# Side-chain swaps in a minibinder against an archaeal phosphatase-domain protein

The target was an archaeal protein containing a tyrosine-specific protein phosphatase domain, and the sequence used may be a single domain of it. The site comprised its N-terminal strand, the helix and loop that follow, and neighboring loops and a helix from later in the chain.

Target sequence: MRIMTAGYALIPRFLPSVPTLVMRIYDSYPGSHNTADVELRESNLLTVCEYTFDDQDVDTLVQHYPETDLTSLAERHVLFTPDIAKTIIDDFREHYLLDGDVLVHCTLCVSRSPAVVMGLNDVFNLGWSTDKMMKKKASYNKMVYRMIRKVGGKY

Starting minibinder, 88 residues: MRRRRRREVKELLIKYKREGAETTFEGYTVTVTASPSPSGGSGDVTYELMASDDDDENFVTSPQVVIEDAEEFPEVLDDVLDYLEESR

All structures and outcomes were computational predictions, and none was tested experimentally. Each trial made swaps in the incumbent, the best binder up to that point. Residues belong to the binder unless marked as the target's.

## The fourth strand and second helix

Trial 1 combined p.Phe59Met and p.Ser62Phe in the binder's fourth strand and was disfavored by the calculation. Phe59 had rested against target Val117 and Met133, while Ser62 had only grazed target Thr5 and Leu10. The variant could not be placed reliably, so crowding by the new ring at position 62 was only a possible explanation.

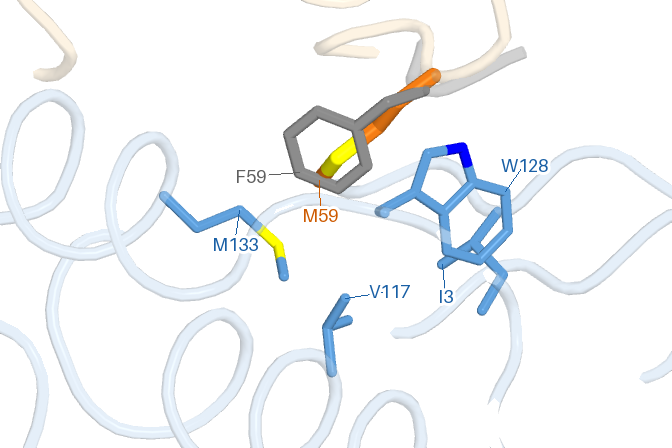
The p.Phe59Met swap, with the old side chain in gray, the new one in orange, and target Ile3, Val117, Trp128 and Met133 in blue. Throughout, dashed lines are the polar contacts of just the one model drawn; the discussion ignores those that don't recur across predictions.

Trial 2, p.Ser62Ala with p.Glu72Asp, gave a predicted loss. Glu72, in the second helix, had formed a salt bridge with target Arg13. Aspartate keeps the charge but has less reach, and alanine removes the hydroxyl at position 62. With no dependable pose, it was unclear which change mattered.

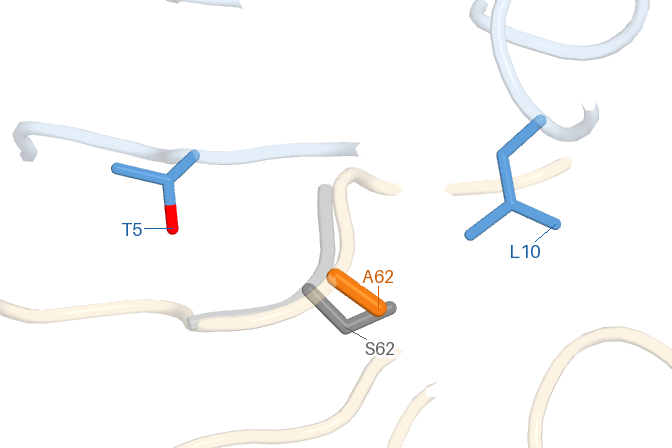
The p.Ser62Ala swap beside target Thr5 and Leu10.

In trial 3, p.Glu72His and p.Val76Ile were predicted to be deleterious. Both helix positions had engaged target Arg13, Glu72 by charge and Val76 by packing. Histidine, usually uncharged, would be a poor substitute in a salt bridge, although the variant's position was too uncertain to confirm this.

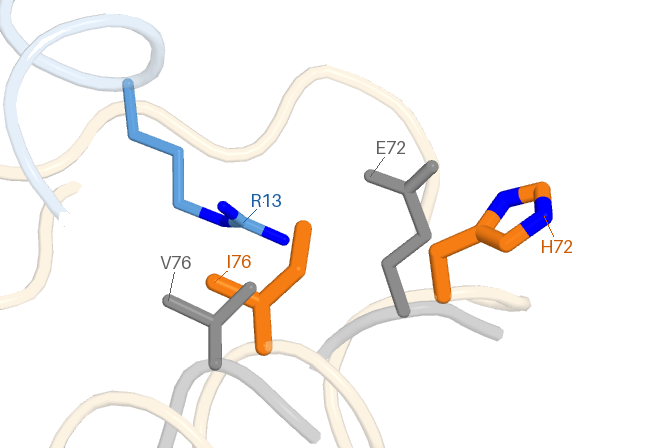
The p.Val76Ile and p.Glu72His swaps near target Arg13.

Trial 4 introduced p.Glu68Trp and p.Val76Ser, making the design less likely to bind, by the model. The swaps removed a loop carboxylate that had paired with target Arg41 and a nonpolar side chain that had lain against target Arg13. Either loss could have contributed, but no reliable complex emerged. The starting design remained the incumbent.

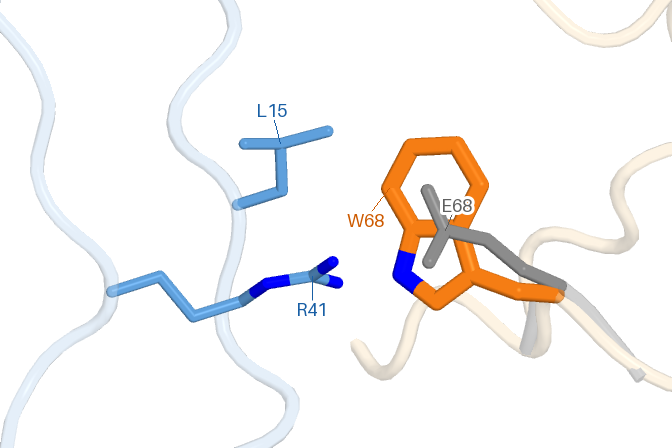
The p.Glu68Trp swap, laid onto the earlier design's pose, with target Leu15 and Arg41.

## The strand pairing and its flanking loops

Trial 5 placed p.Asn58Arg and p.Gln64Pro in the loops at either end of the fourth strand and gave a predicted gain. Arg58 kept the main-chain hydrogen bond to target Ile3 and the contact with target Trp128, and added a hydrogen bond to the backbone of target Leu126. Pro64, like the glutamine, only brushed the target. Elsewhere, Phe59 met target Lys137, Val80 met target Leu10, and Tyr83 bonded to the backbone of target Cys109. Arginine's reach or proline's stiffening of the loop may have helped, and both swaps were carried forward.

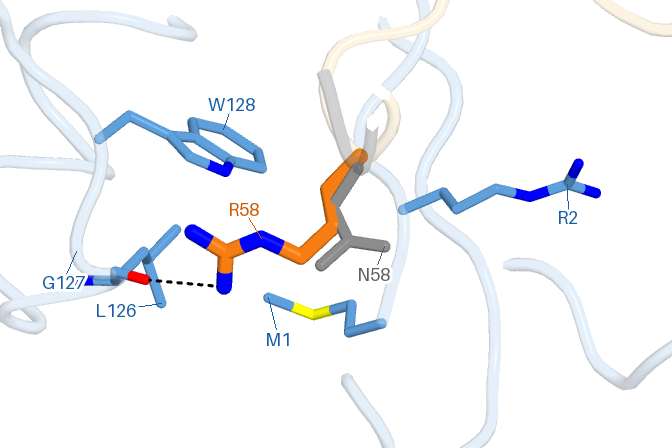
The p.Asn58Arg swap among target Met1, Arg2, Leu126, Gly127 and Trp128.

Trial 6, p.Phe59Leu with p.Glu86Arg, was favored by the calculation. Phe59 had contacted target Met133 and Lys137, whereas Leu59 lay against target Trp128 and Met133, a plausible setting for a branched hydrophobic residue. Arg86, late in the second helix, made only glancing contact with target Leu108 and Val110. Pro64 now touched target Phe14 more fully, while Tyr83 lost its packing against target Gly7. Both swaps entered the incumbent, their separate contributions unresolved.

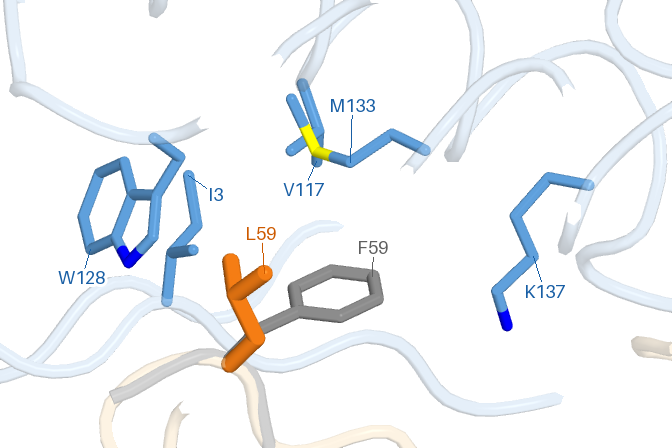
The p.Phe59Leu swap with target Ile3, Val117, Trp128, Met133 and Lys137.

## The acidic segment and the target's lysines

Trial 7 paired p.Asp53Arg with p.Arg88Trp and produced a large predicted loss. Asp53, in the third strand, had formed salt bridges with target Lys132 and Lys136, while the terminal Arg88 had scarcely reached the latter. The variant had no trustworthy pose, but reversing the charge beside these lysines would be expected to turn attraction into repulsion.

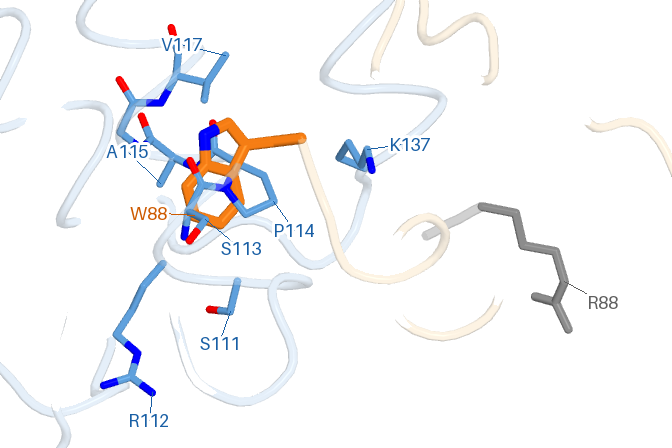
The p.Arg88Trp swap, laid onto the earlier design's pose, with target Ser111 through Val117 and Lys137.

In trial 8, the loop swaps p.Asp54Trp and p.Asp55Glu were strongly disfavored by the calculation. Asp54 had been marginally in touch with target Lys136, and Asp55 had packed and formed a salt bridge with target Lys132. Lost negative charge, added bulk or an altered loop shape might have been responsible, as the new contacts could not be established.

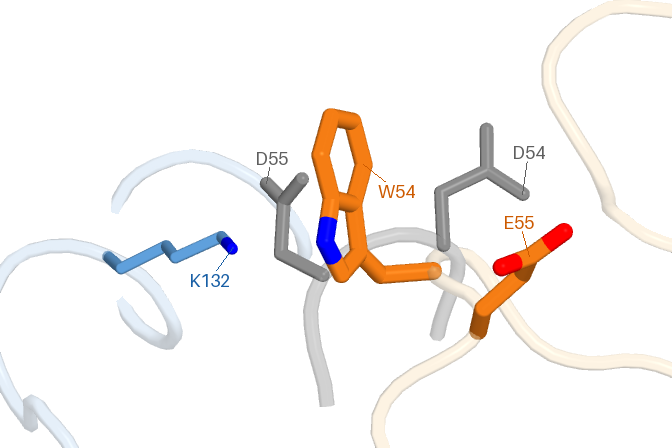
The p.Asp54Trp and p.Asp55Glu swaps, superposed on the earlier design's pose, near target Lys132.

With p.Asp53Tyr and p.Asp56Lys, the design in trial 9 was far less likely to bind, by the model. Besides losing the acid at position 53, it replaced Asp56, which had hydrogen-bonded to and rested against target Trp128. Its placement was again uncertain. Together, trials 7 to 9 suggested that this basic patch of the target suited an acidic partner, though none isolated a single aspartate.

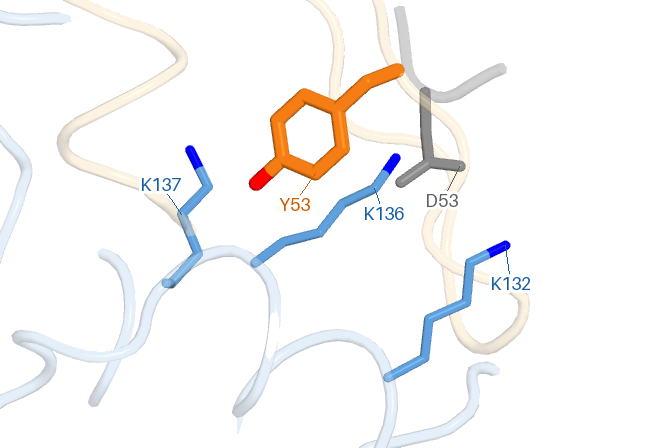
The p.Asp53Tyr swap, superposed on the earlier design's pose, with target Lys132, Lys136 and Lys137.

## The central strands and the helix face

Trial 10 combined the reversion p.Leu59Phe with p.Val60Trp and was predicted to be deleterious. Val60 had paired its backbone with target Ile3 and Thr5 while contacting target Arg2 and Met4. Trp60 lacked those hydrogen bonds and instead lay among target Thr5, Pro114, Val117, Met133, Lys136 and Lys137. Phe59 added target Val117 to its neighbors, but Pro63 lost target Met4 and Leu103. The broader side-chain packing apparently did not compensate for the disrupted strand pairing.

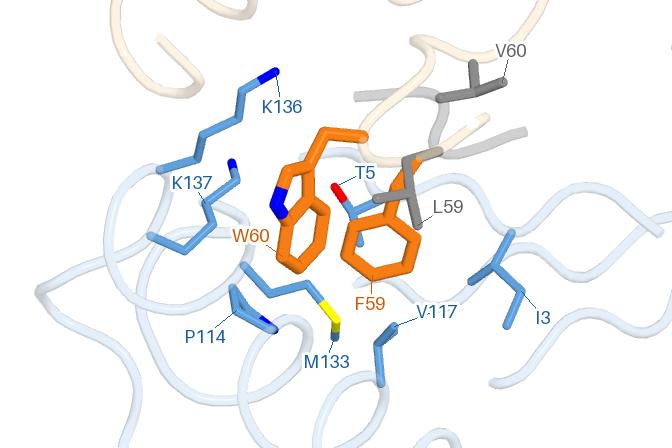
The p.Val60Trp and p.Leu59Phe swaps with target Ile3, Thr5, Pro114, Val117, Met133, Lys136 and Lys137.

Trial 11, p.Gly20Asn with p.Tyr83Phe, brought a predicted loss. Loop position 20 had no consistent target contact in either form. In the second helix, Tyr83 had hydrogen-bonded to the backbone and side chain of target Thr5. Phe83 still touched target Ala6 and Cys109 but had no hydroxyl for those bonds, a plausible cause of the loss. Ser87 also stopped packing against target Lys137.

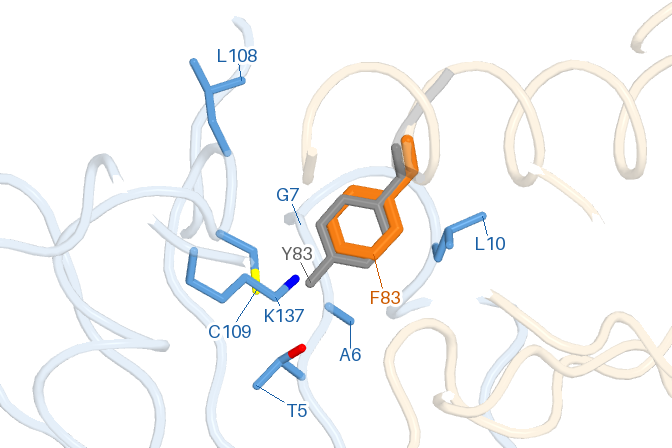
The p.Tyr83Phe swap with target Thr5, Ala6, Gly7, Leu10, Leu108, Cys109 and Lys137.

In trial 12, p.Leu59Val and p.Val66Tyr were predicted to be strongly deleterious. The shorter Val59 reached target Trp128 but no longer target Met133. Tyr66, in the fifth strand, kept its main-chain pairing with target Arg13 and its contact with target Leu15, but lost a further backbone hydrogen bond to that arginine. Asp56 parted from target Trp128, and Val60 lost its bond to target Thr5, suggesting that the disturbance spread along the interface.

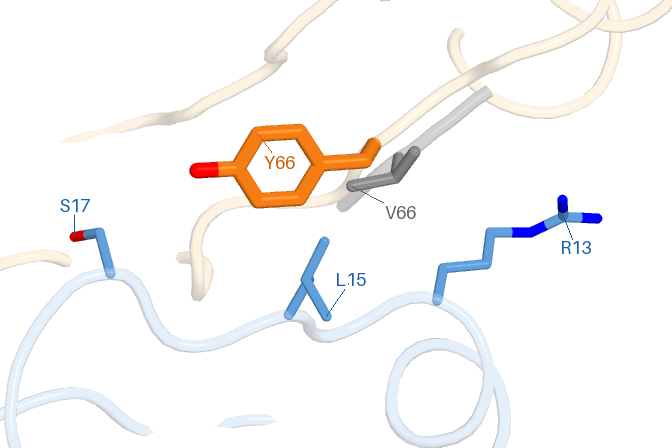
The p.Val66Tyr swap beside target Arg13, Leu15 and Ser17.

Trial 13 made the helix swaps p.Glu72Met and p.Val80Ile, which the calculation disfavored. Uncharged Met72 only skimmed target Arg13, where glutamate had formed a salt bridge. Ile80 retained valine's contact with target Leu10, yet Tyr83 lost its packing against target Thr5 and Ala6, as did Ser87 against target Lys137. The missing charge or a shift of the helix could have accounted for the result.

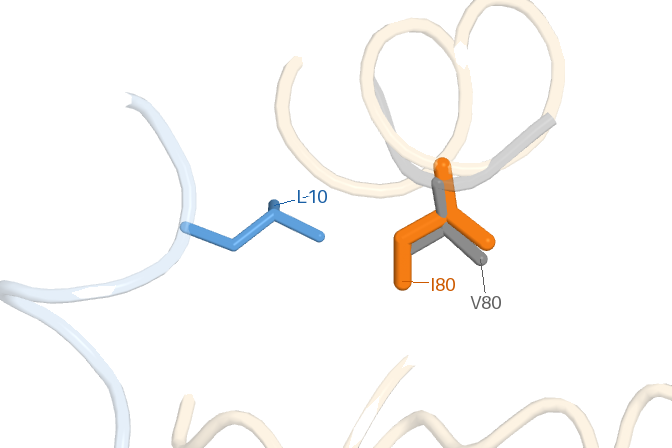
The p.Val80Ile swap next to target Leu10.

Trial 14 joined p.Ile67Thr to p.Tyr83Phe and left the design less likely to bind, by the model. Position 67, in the fifth strand, remained at the fringe of target Arg13. Phe83 contacted target Ala6, Leu10 and Cys109, again without hydrogen bonds to target Thr5. Glu68 lost its salt bridge to target Arg41, and Val80 lost target Leu10. A second loss with a different partner swap pointed toward the missing hydroxyl without proving its role. The trial 6 design remained the incumbent.

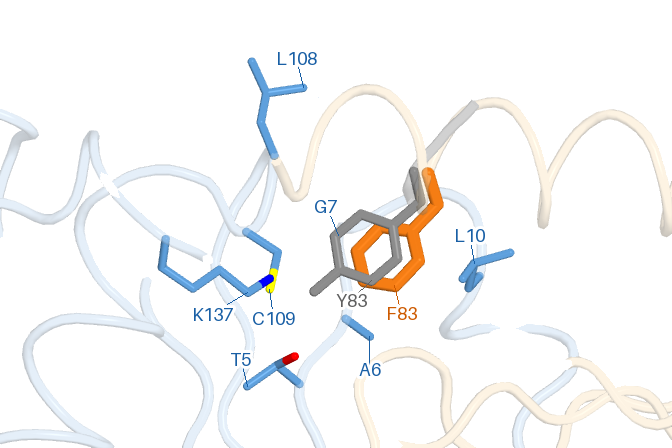
The p.Tyr83Phe swap amid target Thr5, Ala6, Gly7, Leu10, Leu108, Cys109 and Lys137.

Trial 15, p.Tyr83Gln with p.Arg88Ser, yielded a large predicted gain. Gln83 kept the packing against target Ala6 and Cys109 and hydrogen-bonded to the backbone of target Gly7 in place of target Thr5. Ser88, like the arginine, hardly touched target Lys136. Thr61 gained a hydrogen bond to target Lys137 as Ser87 lost its own, Arg86 bonded to the backbone of target Leu108, and Asp56 ceased packing against target Trp128. A slimmer polar residue at position 83 may have let the helix settle while still supplying the hydrogen bonding that phenylalanine lacked. Removing a positive charge near the target's lysines may also have helped. Both swaps were retained.

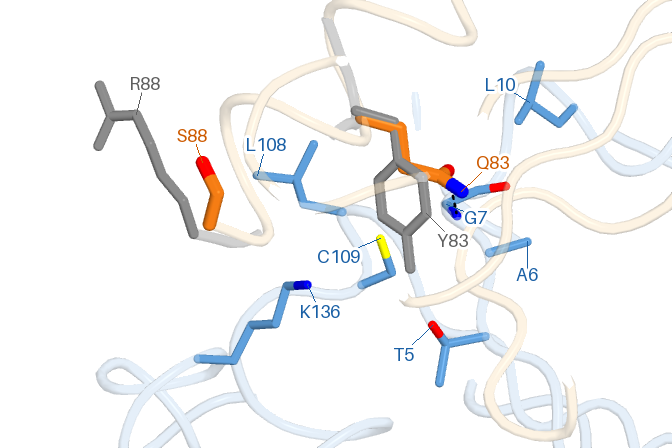
The p.Tyr83Gln and p.Arg88Ser swaps with target Thr5, Ala6, Gly7, Leu10, Leu108, Cys109 and Lys136.

In trial 16, p.Pro63Glu and p.Ser87Thr caused a large predicted loss relative to the new incumbent. The loop residue Pro63 had nestled among target Met4, Ala6, Phe14 and Leu103. Glu63 touched target Met4, Leu10 and Phe14, probably at a cost for bringing charge into nonpolar surroundings and loosening the loop. Thr87 met target Cys109 instead of target Lys137, while Val60 lost target Arg2 and Arg86 lost target Val110. Neither swap was kept.

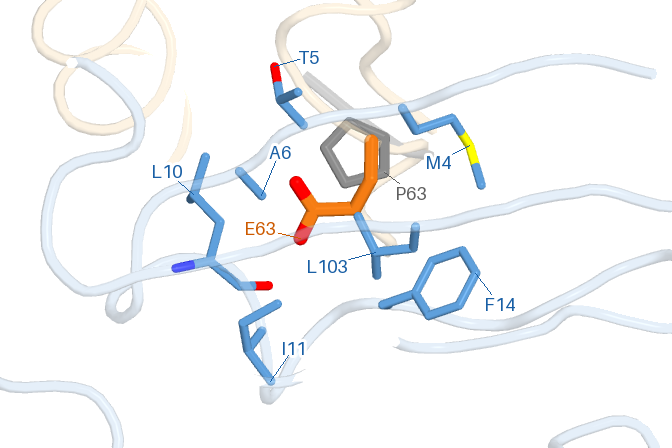
The p.Pro63Glu swap among target Met4, Thr5, Ala6, Leu10, Ile11, Phe14 and Leu103.

## The interface as a whole

The best design overall came from trial 15 and carried p.Asn58Arg, p.Phe59Leu, p.Gln64Pro, p.Tyr83Gln, p.Glu86Arg and p.Arg88Ser. The calculation strongly favored it over the starting design, and its interface was predicted with confidence.

Final sequence: MRRRRRREVKELLIKYKREGAETTFEGYTVTVTASPSPSGGSGDVTYELMASDDDDERLVTSPPVVIEDAEEFPEVLDDVLDQLERSS

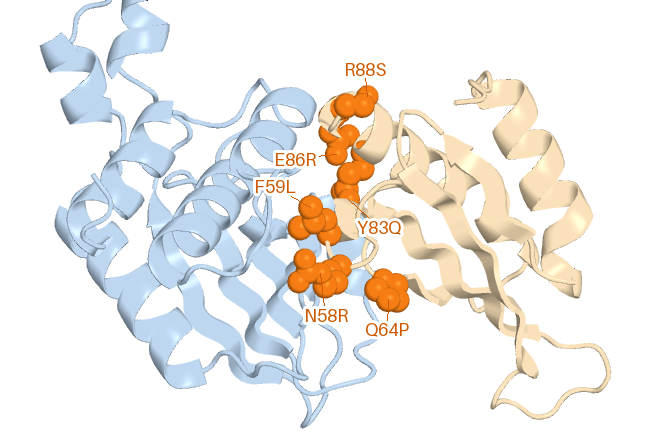
The whole final complex, with the target in pale blue, the binder in pale orange, and side chains that differ from the start as orange spheres.

Because swaps came in pairs, the preferences at individual positions were inferences. The predictions favored a binder that paired its backbone with the target's, through Arg58 and Val60 at target Ile3 and Thr5, and through Pro64 and Val66 at target Leu15 and Arg13. Modest nonpolar side chains supported this pairing: leucine at position 59 against target Trp128 and Met133, valine at 60 and 66, and proline at 63 in the patch around target Phe14. Valines at 65, 76 and 80 covered target Leu10 and Arg13.

Around that core, the predictions favored acids facing the target's basic residues, with Asp53 at target Lys136, Glu68 at target Arg41 and Glu72 at target Arg13. Position 83 was best served by a side chain able both to pack and to hydrogen-bond, with glutamine in the best design. Disfavored designs had stripped acids from positions 53 to 56, replaced Glu68 or Glu72, put large aromatic rings at strand positions 60, 62 or 66, placed a charge at 63, or left position 83 without a polar group.